Side-chain replacements in a minibinder against an Enterobacterales helix-turn-helix regulator

The starting design is a 68-residue, three-helix minibinder modelled against a helix-turn-helix transcriptional regulator from Enterobacterales.

Target sequence: MNRTRIDKNIFSSREAEIFYWCSIGKTYPEIAIIFNISVSTVKFHMGNIVKKMGVNNAKHAISLGIELKLFSACQREKRILFYDKSIG

Starting design: MSEAERAARRAERARALREVRERLEEEARKNGKSKEWVEKNYKELAAAFENFDGDADEFMRMFNNPYF

Predicted starting complex, target first:
């Protein structure tokens, strides 16, 4: 058992995509434009991420994701990360 | 769980999704978005609802005021 906290596979494809854009500083309206969806839809996906990570807000979720290295493998190749069902 | 309780939960989910669609349609009118945009968002939210760990009231609370 090599993981005792967050498994990258708990996120849906869309959740992982939105989480990544949030992690590099995009605002929800910017993410909504990127995917051509409602800001409310972006917020809902982020809310699900927060709930799945067991934290209190989006800022905490992003900090924890960075601490756990959930994004580091795809900094230069974000497109590849978005097409992977697991974000690792 | 009784049949009546299962039917009530299905009705609550249906009502929540109708409210979501109405909100998306209003947003589309305000922002000049297409009917296809509405359907895209609706399908995403409906799929997310199917896998959502919570009842219709929790779903709508998160849809209206996510944890931010």
């Amino acid at each position: 058992m090599n993981r005792t906290r967050i498994d990258k596979n708990i996120f849906s494809s869309r959740e992982a995509e939105i989480f990544y854009w949030c992690s590099i500083g995009k605002t929800y309206p910017e993410i909504a434009i990127i995917f051509n969806i409602s800001v409310s839809t972006v917020k809902f996906h982020m809310g699900n991420i927060v709930k799945k990570m067991g934290v209190n807000n989006a800022k905490h979720a992003i900090s924890l994701g960075i601490e756990l290295k959930l994004f580091s493998a795809c900094q230069r190749e974000k497109r590849i990360l978005f097409y992977d069902k697991s974000i690792g | 769980m009784s049949e009546a309780e299962r039917a009530a939960r299905r009705a609550e989910r249906a009502r929540a999704l109708r409210e979501v669609r109405e909100r998306l349609e209003e947003e589309a009118r305000k922002n000049g978005k297409s009917k296809e945009w509405v359907e895209k968002n609706y399908k995403e939210l409906a799929a997310a609802f199917e896998n959502f760990d919570g009842d219709a009231d929790e779903f709508m609370r998160m849809f209206n005021n996510p944890y931010f």

Binder helix 2 supplies most of the interface. Its W37, K40 and N41 hydrogen-bond to the target backbone between F35 and S38, and its E44 pairs with target R14. Binder L45, A48, F52, F59 and M62 gather around target F44, while E27 reaches from binder helix 1 to target S38.

Every binding verdict here derives from a predicted interface, so structures and outcomes alike are computed, not measured. Each mutant is made from, and compared with, the baseline, meaning the best design up to that point.

1. E44L, in binder helix 2, is expected to reduce affinity greatly. The glutamate forms a salt bridge with target R14, hydrogen-bonds to target H45 and rests against target T41. Leucine can make neither polar interaction, which may explain why the mutant has no reliable placement on the target. The starting design remains the baseline.

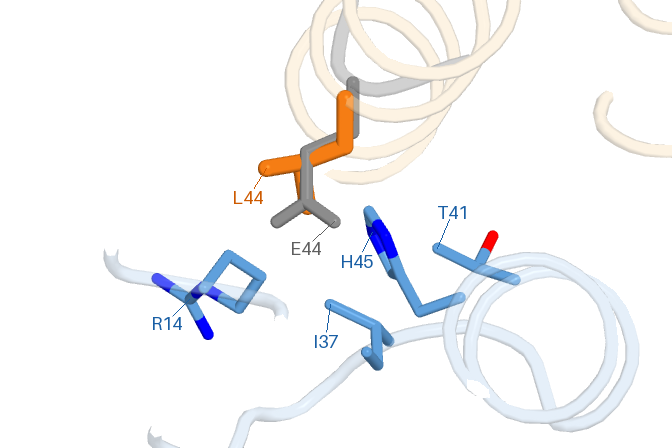
Binder E44L beside target R14, I37, T41 and H45, with the old side chain gray, the new one orange and target residues blue. Dashes in these pictures mark polar contacts in a single prediction; the discussion ignores those that don't recur across predictions.

2. For F52H, in the loop after binder helix 2, the predicted effect is negative. Phenylalanine lies against target F44, whereas histidine only grazes target N48 and K51. Contacts also shift elsewhere: binder D53 loses its backbone hydrogen bond to target K51, and binder K33 gains a bond to target N36. The smaller, more polar ring is probably a poorer partner for target F44, and F52 stays.

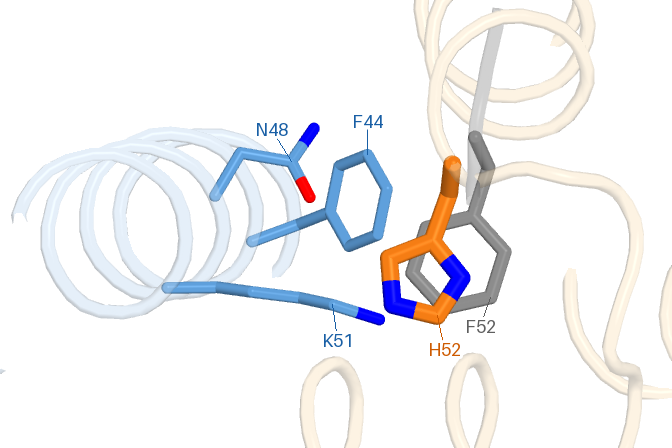
Binder F52H with target F44, N48 and K51.

3. E44K has a strongly negative predicted effect and is discarded. The model finds no dependable binding mode. Lysine puts a positive charge where the glutamate pairs with target R14, plausibly turning attraction into repulsion.

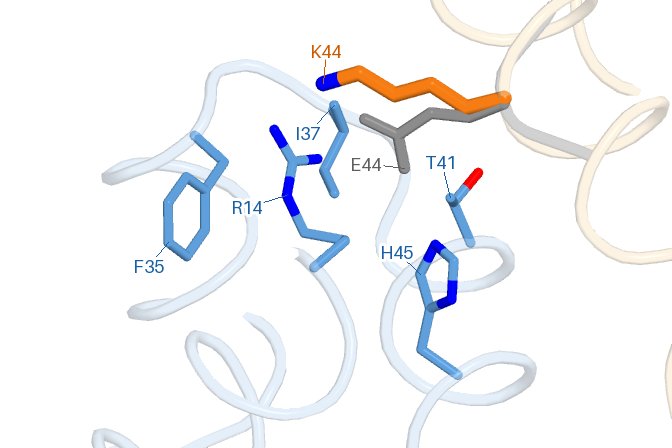
Binder E44K, laid onto the baseline pose, with target R14, F35, I37, T41 and H45.

4. E27Q, in binder helix 1, is expected to reduce affinity. The hydrogen bond to target S38 gives way to marginal contact with target S38 and S40, although binder K33 gains a bond to target N36. A neutral amide may accept a bond from serine less well than a carboxylate does. The baseline is unchanged.

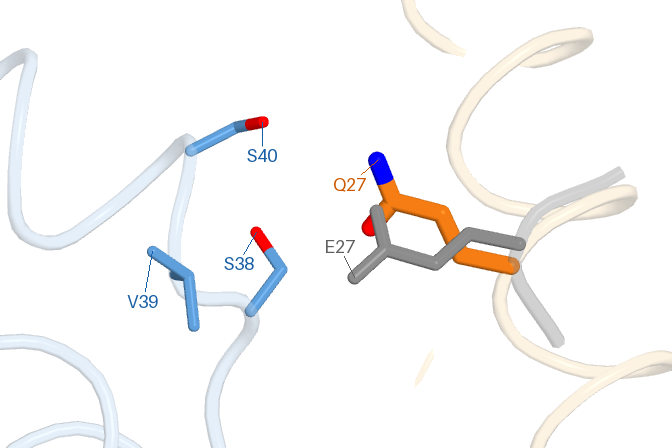
Binder E27Q with target S38, V39 and S40.

5. Together, E44I and L45I are expected to reduce affinity sharply, and neither is kept. In the baseline, these helix 2 neighbours bond to target R14 and H45 and cover target T41 and F44; the mutant cannot be placed with confidence. Loss of the carboxylate could suffice, but β-branched residues also suit helices less well, and the two contributions cannot be separated.

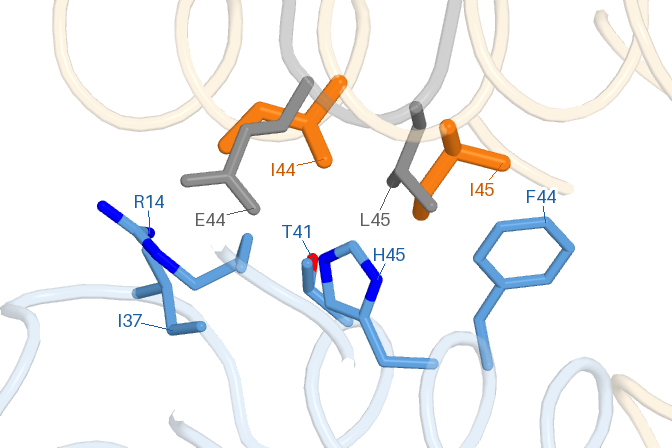
Binder E44I and L45I with target R14, I37, T41, F44 and H45.

6. The predicted effect of E44Y is strongly negative, and the glutamate stays. No trustworthy pose emerges. Tyrosine can hydrogen-bond, but it offers target R14 no countercharge. With aliphatic, basic and aromatic replacements all faring alike, the missing carboxylate is the simplest shared explanation.

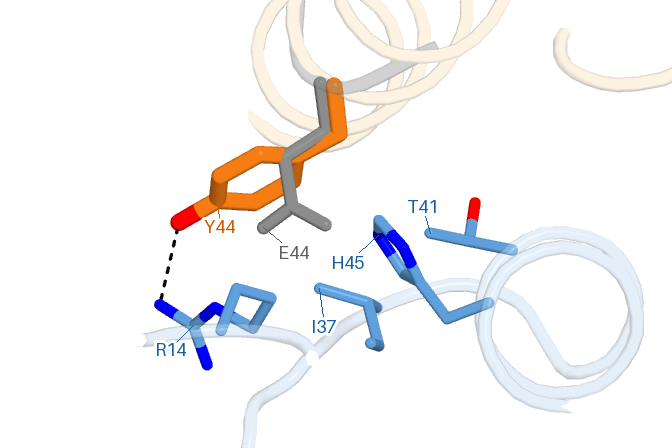
Binder E44Y with target R14, I37, T41 and H45.

7. N41E, in binder helix 2, is expected to reduce affinity substantially. Asparagine fits against target I37 and S38 and hydrogen-bonds to the S38 backbone and to target T41. Glutamate is longer and its side chain cannot donate a hydrogen bond, so it probably cannot reproduce this arrangement. The mutant's position is uncertain, and it is set aside.

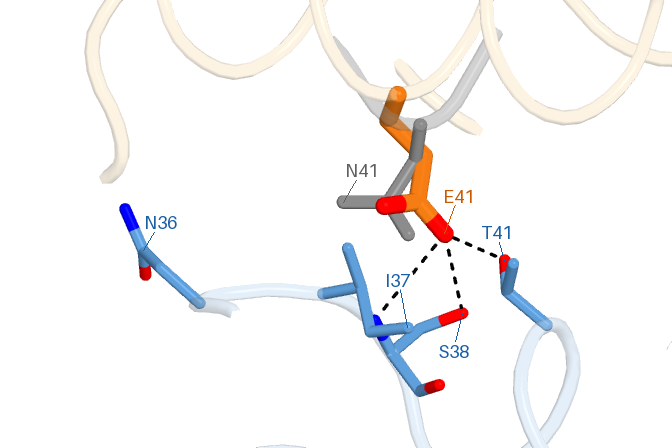
Binder N41E with target N36, I37, S38 and T41.

8. With A48F, further along binder helix 2, the predicted effect is negative. The alanine methyl group touches target F44, and a second aromatic ring might seem a natural partner there. The mutant has no well-defined pose, however, which suggests too little room for it. Alanine is retained.

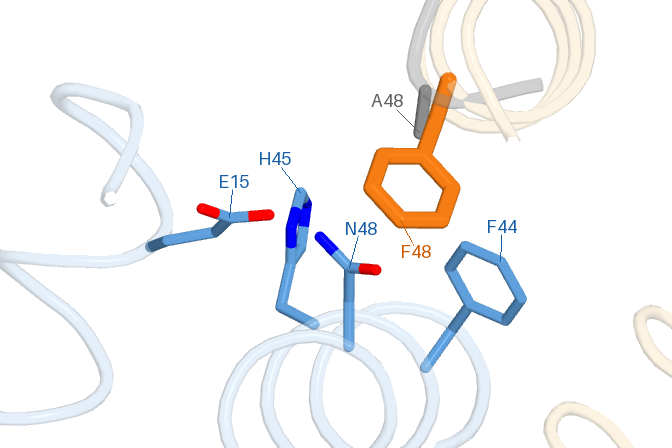
Binder A48F with target E15, F44, H45 and N48.

9. E27I in binder helix 1 and F63I in helix 3 have a strongly negative predicted effect as a pair. One removes the group that hydrogen-bonds to target S38, and the other removes the ring that lies on target S40. The resulting complex is too uncertain to read, and neither replacement can be singled out. Both are dropped.

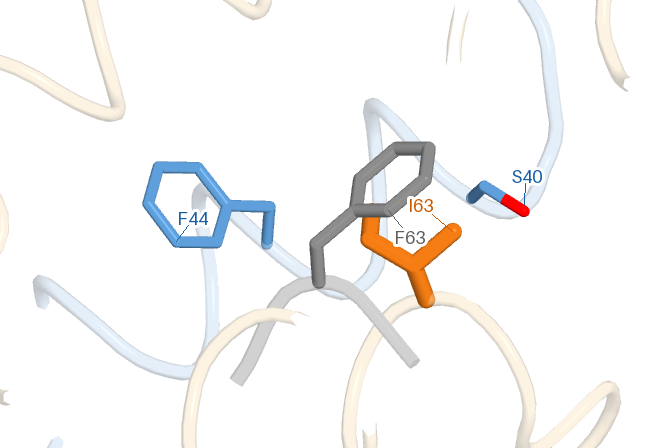
Binder F63I with target S40 and F44.

10. M62L, in binder helix 3, is expected to enhance affinity. Methionine contacts target F44, G47 and N48, and leucine keeps the first two. Meanwhile, binder F52 picks up target N48, and binder E44 settles against target H45. The shorter, less flexible leucine may preserve the hydrophobic contact while letting its neighbours fit more closely. This mutant becomes the baseline.

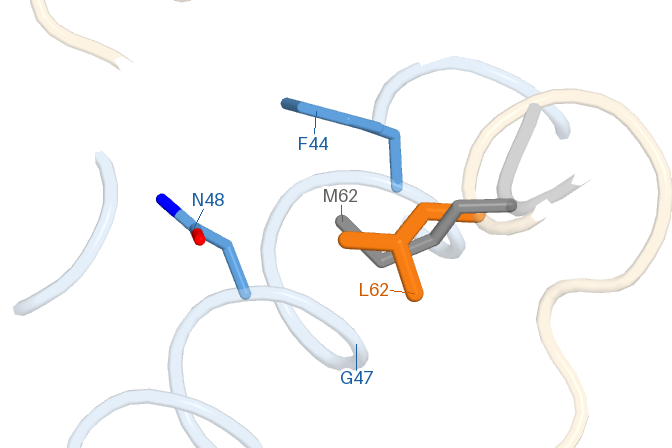
Binder M62L with target F44, G47 and N48.

11. For E27R, the predicted effect is negative. Glutamate touches and hydrogen-bonds to target S38, but arginine finds no lasting partner. Some contacts appear elsewhere, while binder F52 loses target N48 and K51. Taken with E27Q, this suggests that the site prefers an acidic hydrogen-bond acceptor, and E27 is kept.

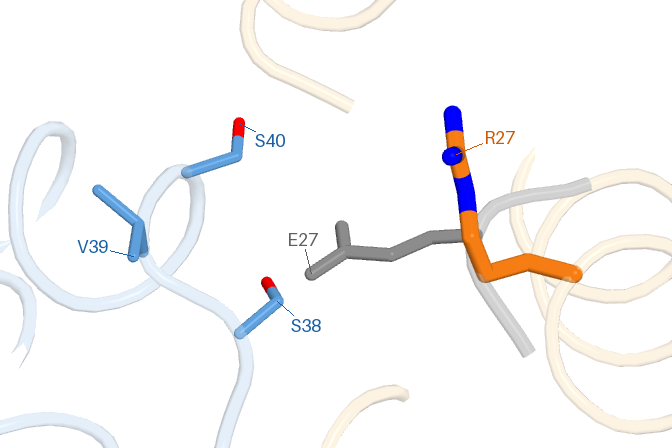
Binder E27R with target S38, V39 and S40.

12. Combining N41H with F59Y is expected to reduce affinity greatly, so the baseline stands. Histidine puts a bulkier ring where asparagine bonds to target S38 and T41, and tyrosine adds a hydroxyl to a helix 3 residue that meets target F44. Either change could account for the lack of a reliable pose.

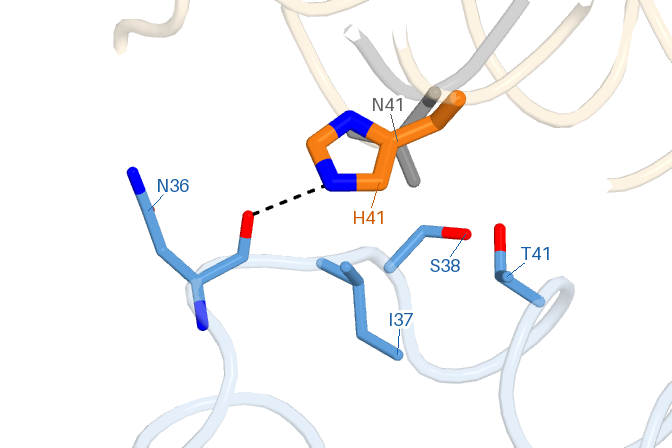
Binder N41H with target N36, I37, S38 and T41.

13. L24N, in binder helix 1, has a negative predicted effect and is not adopted. Leucine only brushes target S38 and T41. Asparagine forms a hydrogen bond to target S38, and binder N41 gains one too, but binder L62 loses target F44. The added polar bonds may not repay the lost hydrophobic packing, or the leucine may help to support the binder's own fold.

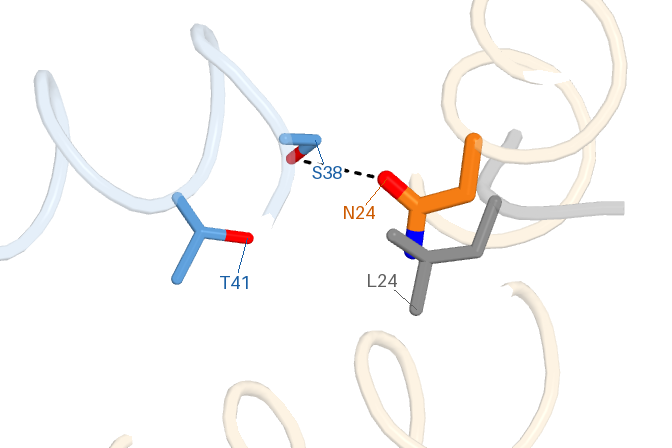
Binder L24N with target S38 and T41.

14. K33R, in the loop before binder helix 2, and L45K are together expected to reduce affinity severely. Binder K33 scarcely reaches target N36, whereas L45 sits against target T41 and F44. The mutant yields no convincing complex. Burying a charge beside target F44 is a plausible cause, though the pair does not isolate it. Neither replacement is carried forward.

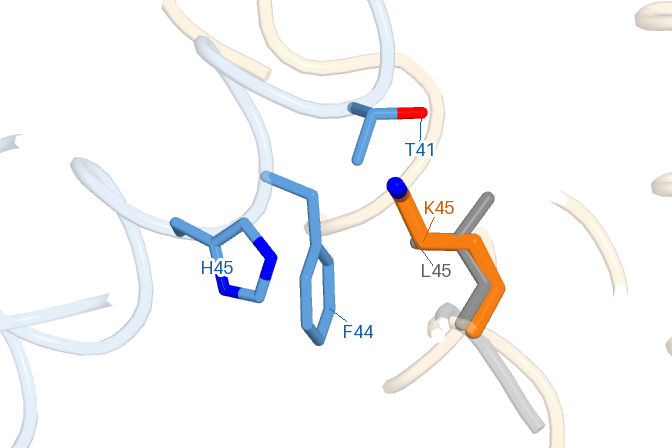
Binder L45K, laid onto the baseline pose, with target T41, F44 and H45.

15. For S34D and Y67A, both in binder loops, the predicted effect is positive. Position 34 has no stable target contact before or after. Y67 has none either, but A67 forms a backbone-to-backbone hydrogen bond with target A58. Binder E27 also gains bonds to target S40 and the V39 backbone, and binder K40 gains one to the target N36 backbone. The binder may be seated a little differently, though neither replacement can take the credit alone. Both join M62L in the baseline.

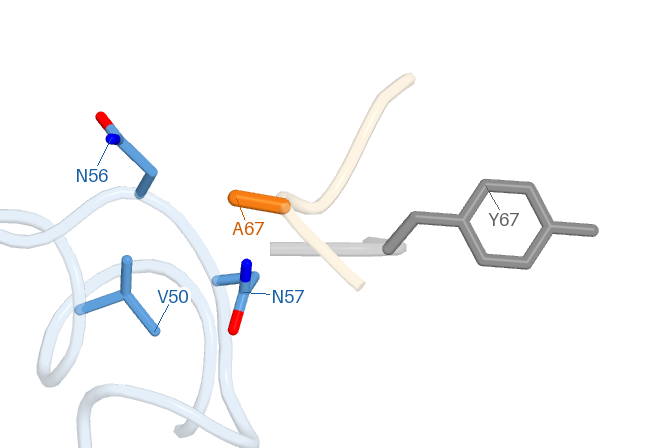
Binder Y67A with target V50, N56 and N57.

16. F68Q, at the binder's C terminus, is expected to enhance affinity. In the current baseline the phenylalanine leans on target Y28 and A58, while glutamine makes no persistent contact. The contacts do not explain the gain, although a polar residue may suit an exposed chain end. F68Q enters the baseline.

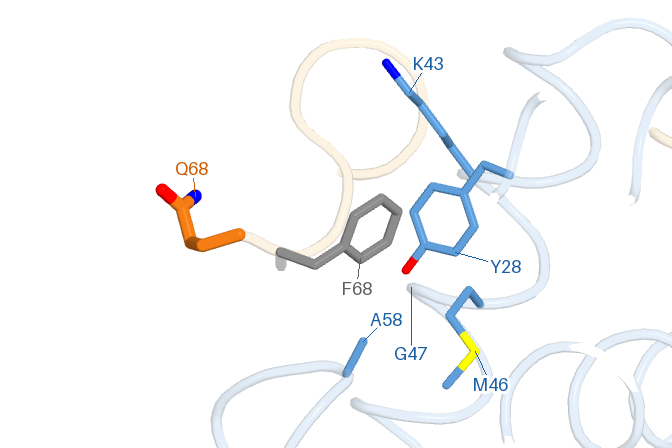
Binder F68Q with target Y28, K43, M46, G47 and A58.

17. K43Q with L45M, both in binder helix 2, is expected to reduce affinity. Binder position 43 has no steady partner in either form, and methionine touches target T41 and F44 as leucine does. Hydrogen bonds to target N36 and S38 even appear elsewhere, so the contacts leave the decline unexplained. The pair is not kept.

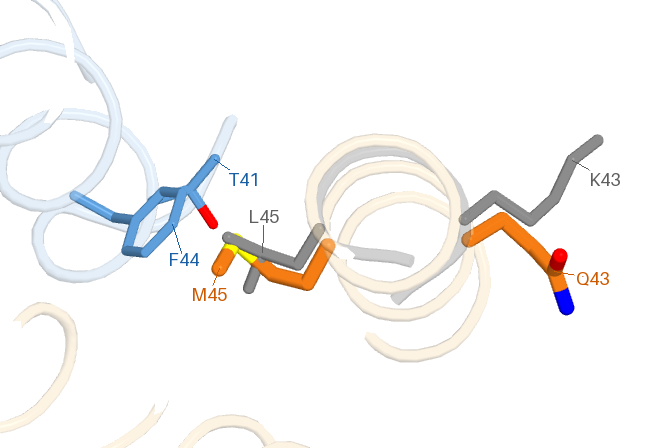
Binder L45M and K43Q with target T41 and F44.

18. When K40A accompanies L45M, the predicted effect is negative. Alanine gives up the lysine's hydrogen bonds to the backbone of target F35 and N36, along with its contact with target I37, and binder E27 loses its bond to target S40. Binder M45 still meets target T41 and F44. The lost bonds are a plausible cause, but L45M is shared with the previous mutant and may contribute. The baseline holds.

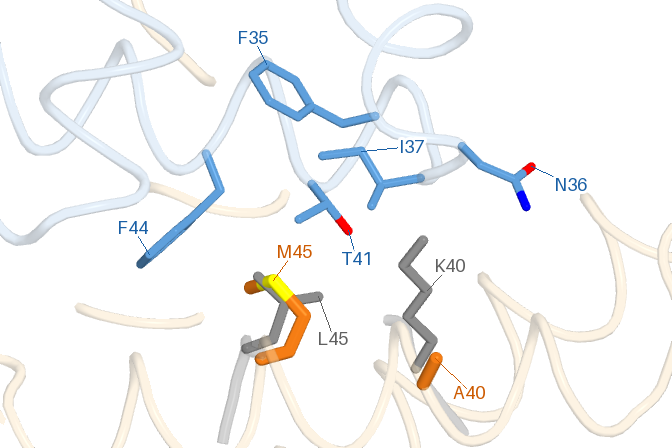
Binder L45M and K40A with target F35, N36, I37, T41 and F44.

19. A4E, near the start of binder helix 1, is expected to leave affinity essentially unchanged. Neither side chain engages the target, which fits a position far from the interface. The replacement is not adopted.

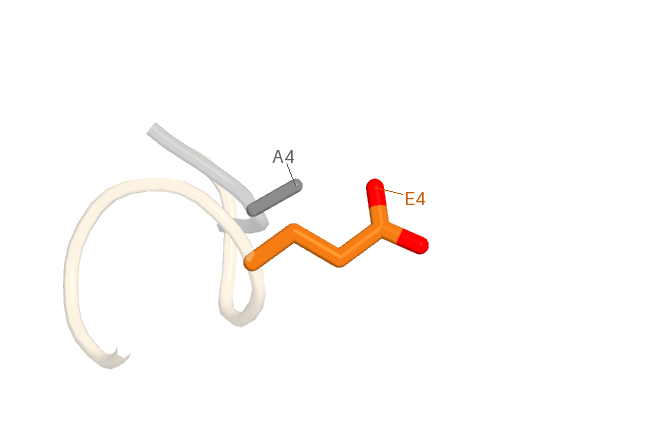
Binder A4E, with no target residue near enough to be drawn.

The best design overall is mutant 16, which carries S34D, M62L, Y67A and F68Q. Its interface is modelled with confidence, and relative to the starting design the combined predicted effect is strongly positive.

Final design: MSEAERAARRAERARALREVRERLEEEARKNGKDKEWVEKNYKELAAAFENFDGDADEFMRLFNNPAQ

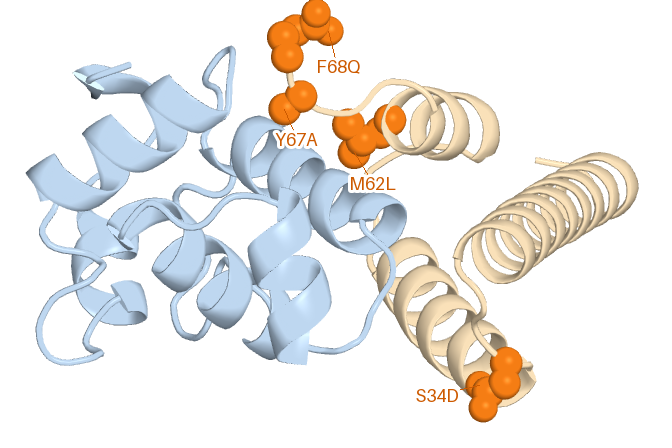
The whole final complex, with the target pale blue, the binder pale orange and the side chains that differ from the start as orange spheres.

Against this target, the predictions favor a binder that joins precise polar contacts to a compact hydrophobic cluster. The clearest preferences lie in binder helix 2: glutamate at position 44 for target R14 and H45, and the short amide of asparagine at position 41 for target S38 and T41. Glutamate is also preferred at binder position 27, where it bonds to target S40 and the V39 backbone. Binder W37 and K40 hold the target backbone around F35 and N36, although W37 is never replaced and K40 is changed only in a pair.

Around target F44, the models favor nonpolar side chains at binder L45, F52, F59, L62 and F63, with a small residue at position 48. Single replacements support phenylalanine over histidine at 52, leucine over methionine at 62 and alanine over phenylalanine at 48; the evidence for 45, 59 and 63 comes only from pairs. Leucine is preferred to asparagine at binder position 24, while the aromatic residues at 67 and 68 appear dispensable.

The predictions argue against removing or reversing the charge of binder E27 or E44, lengthening N41, and crowding target F44 or surrounding it with polar groups. They also caution against judging a design by added hydrogen bonds alone, since several mutants gain them and are still expected to bind less well.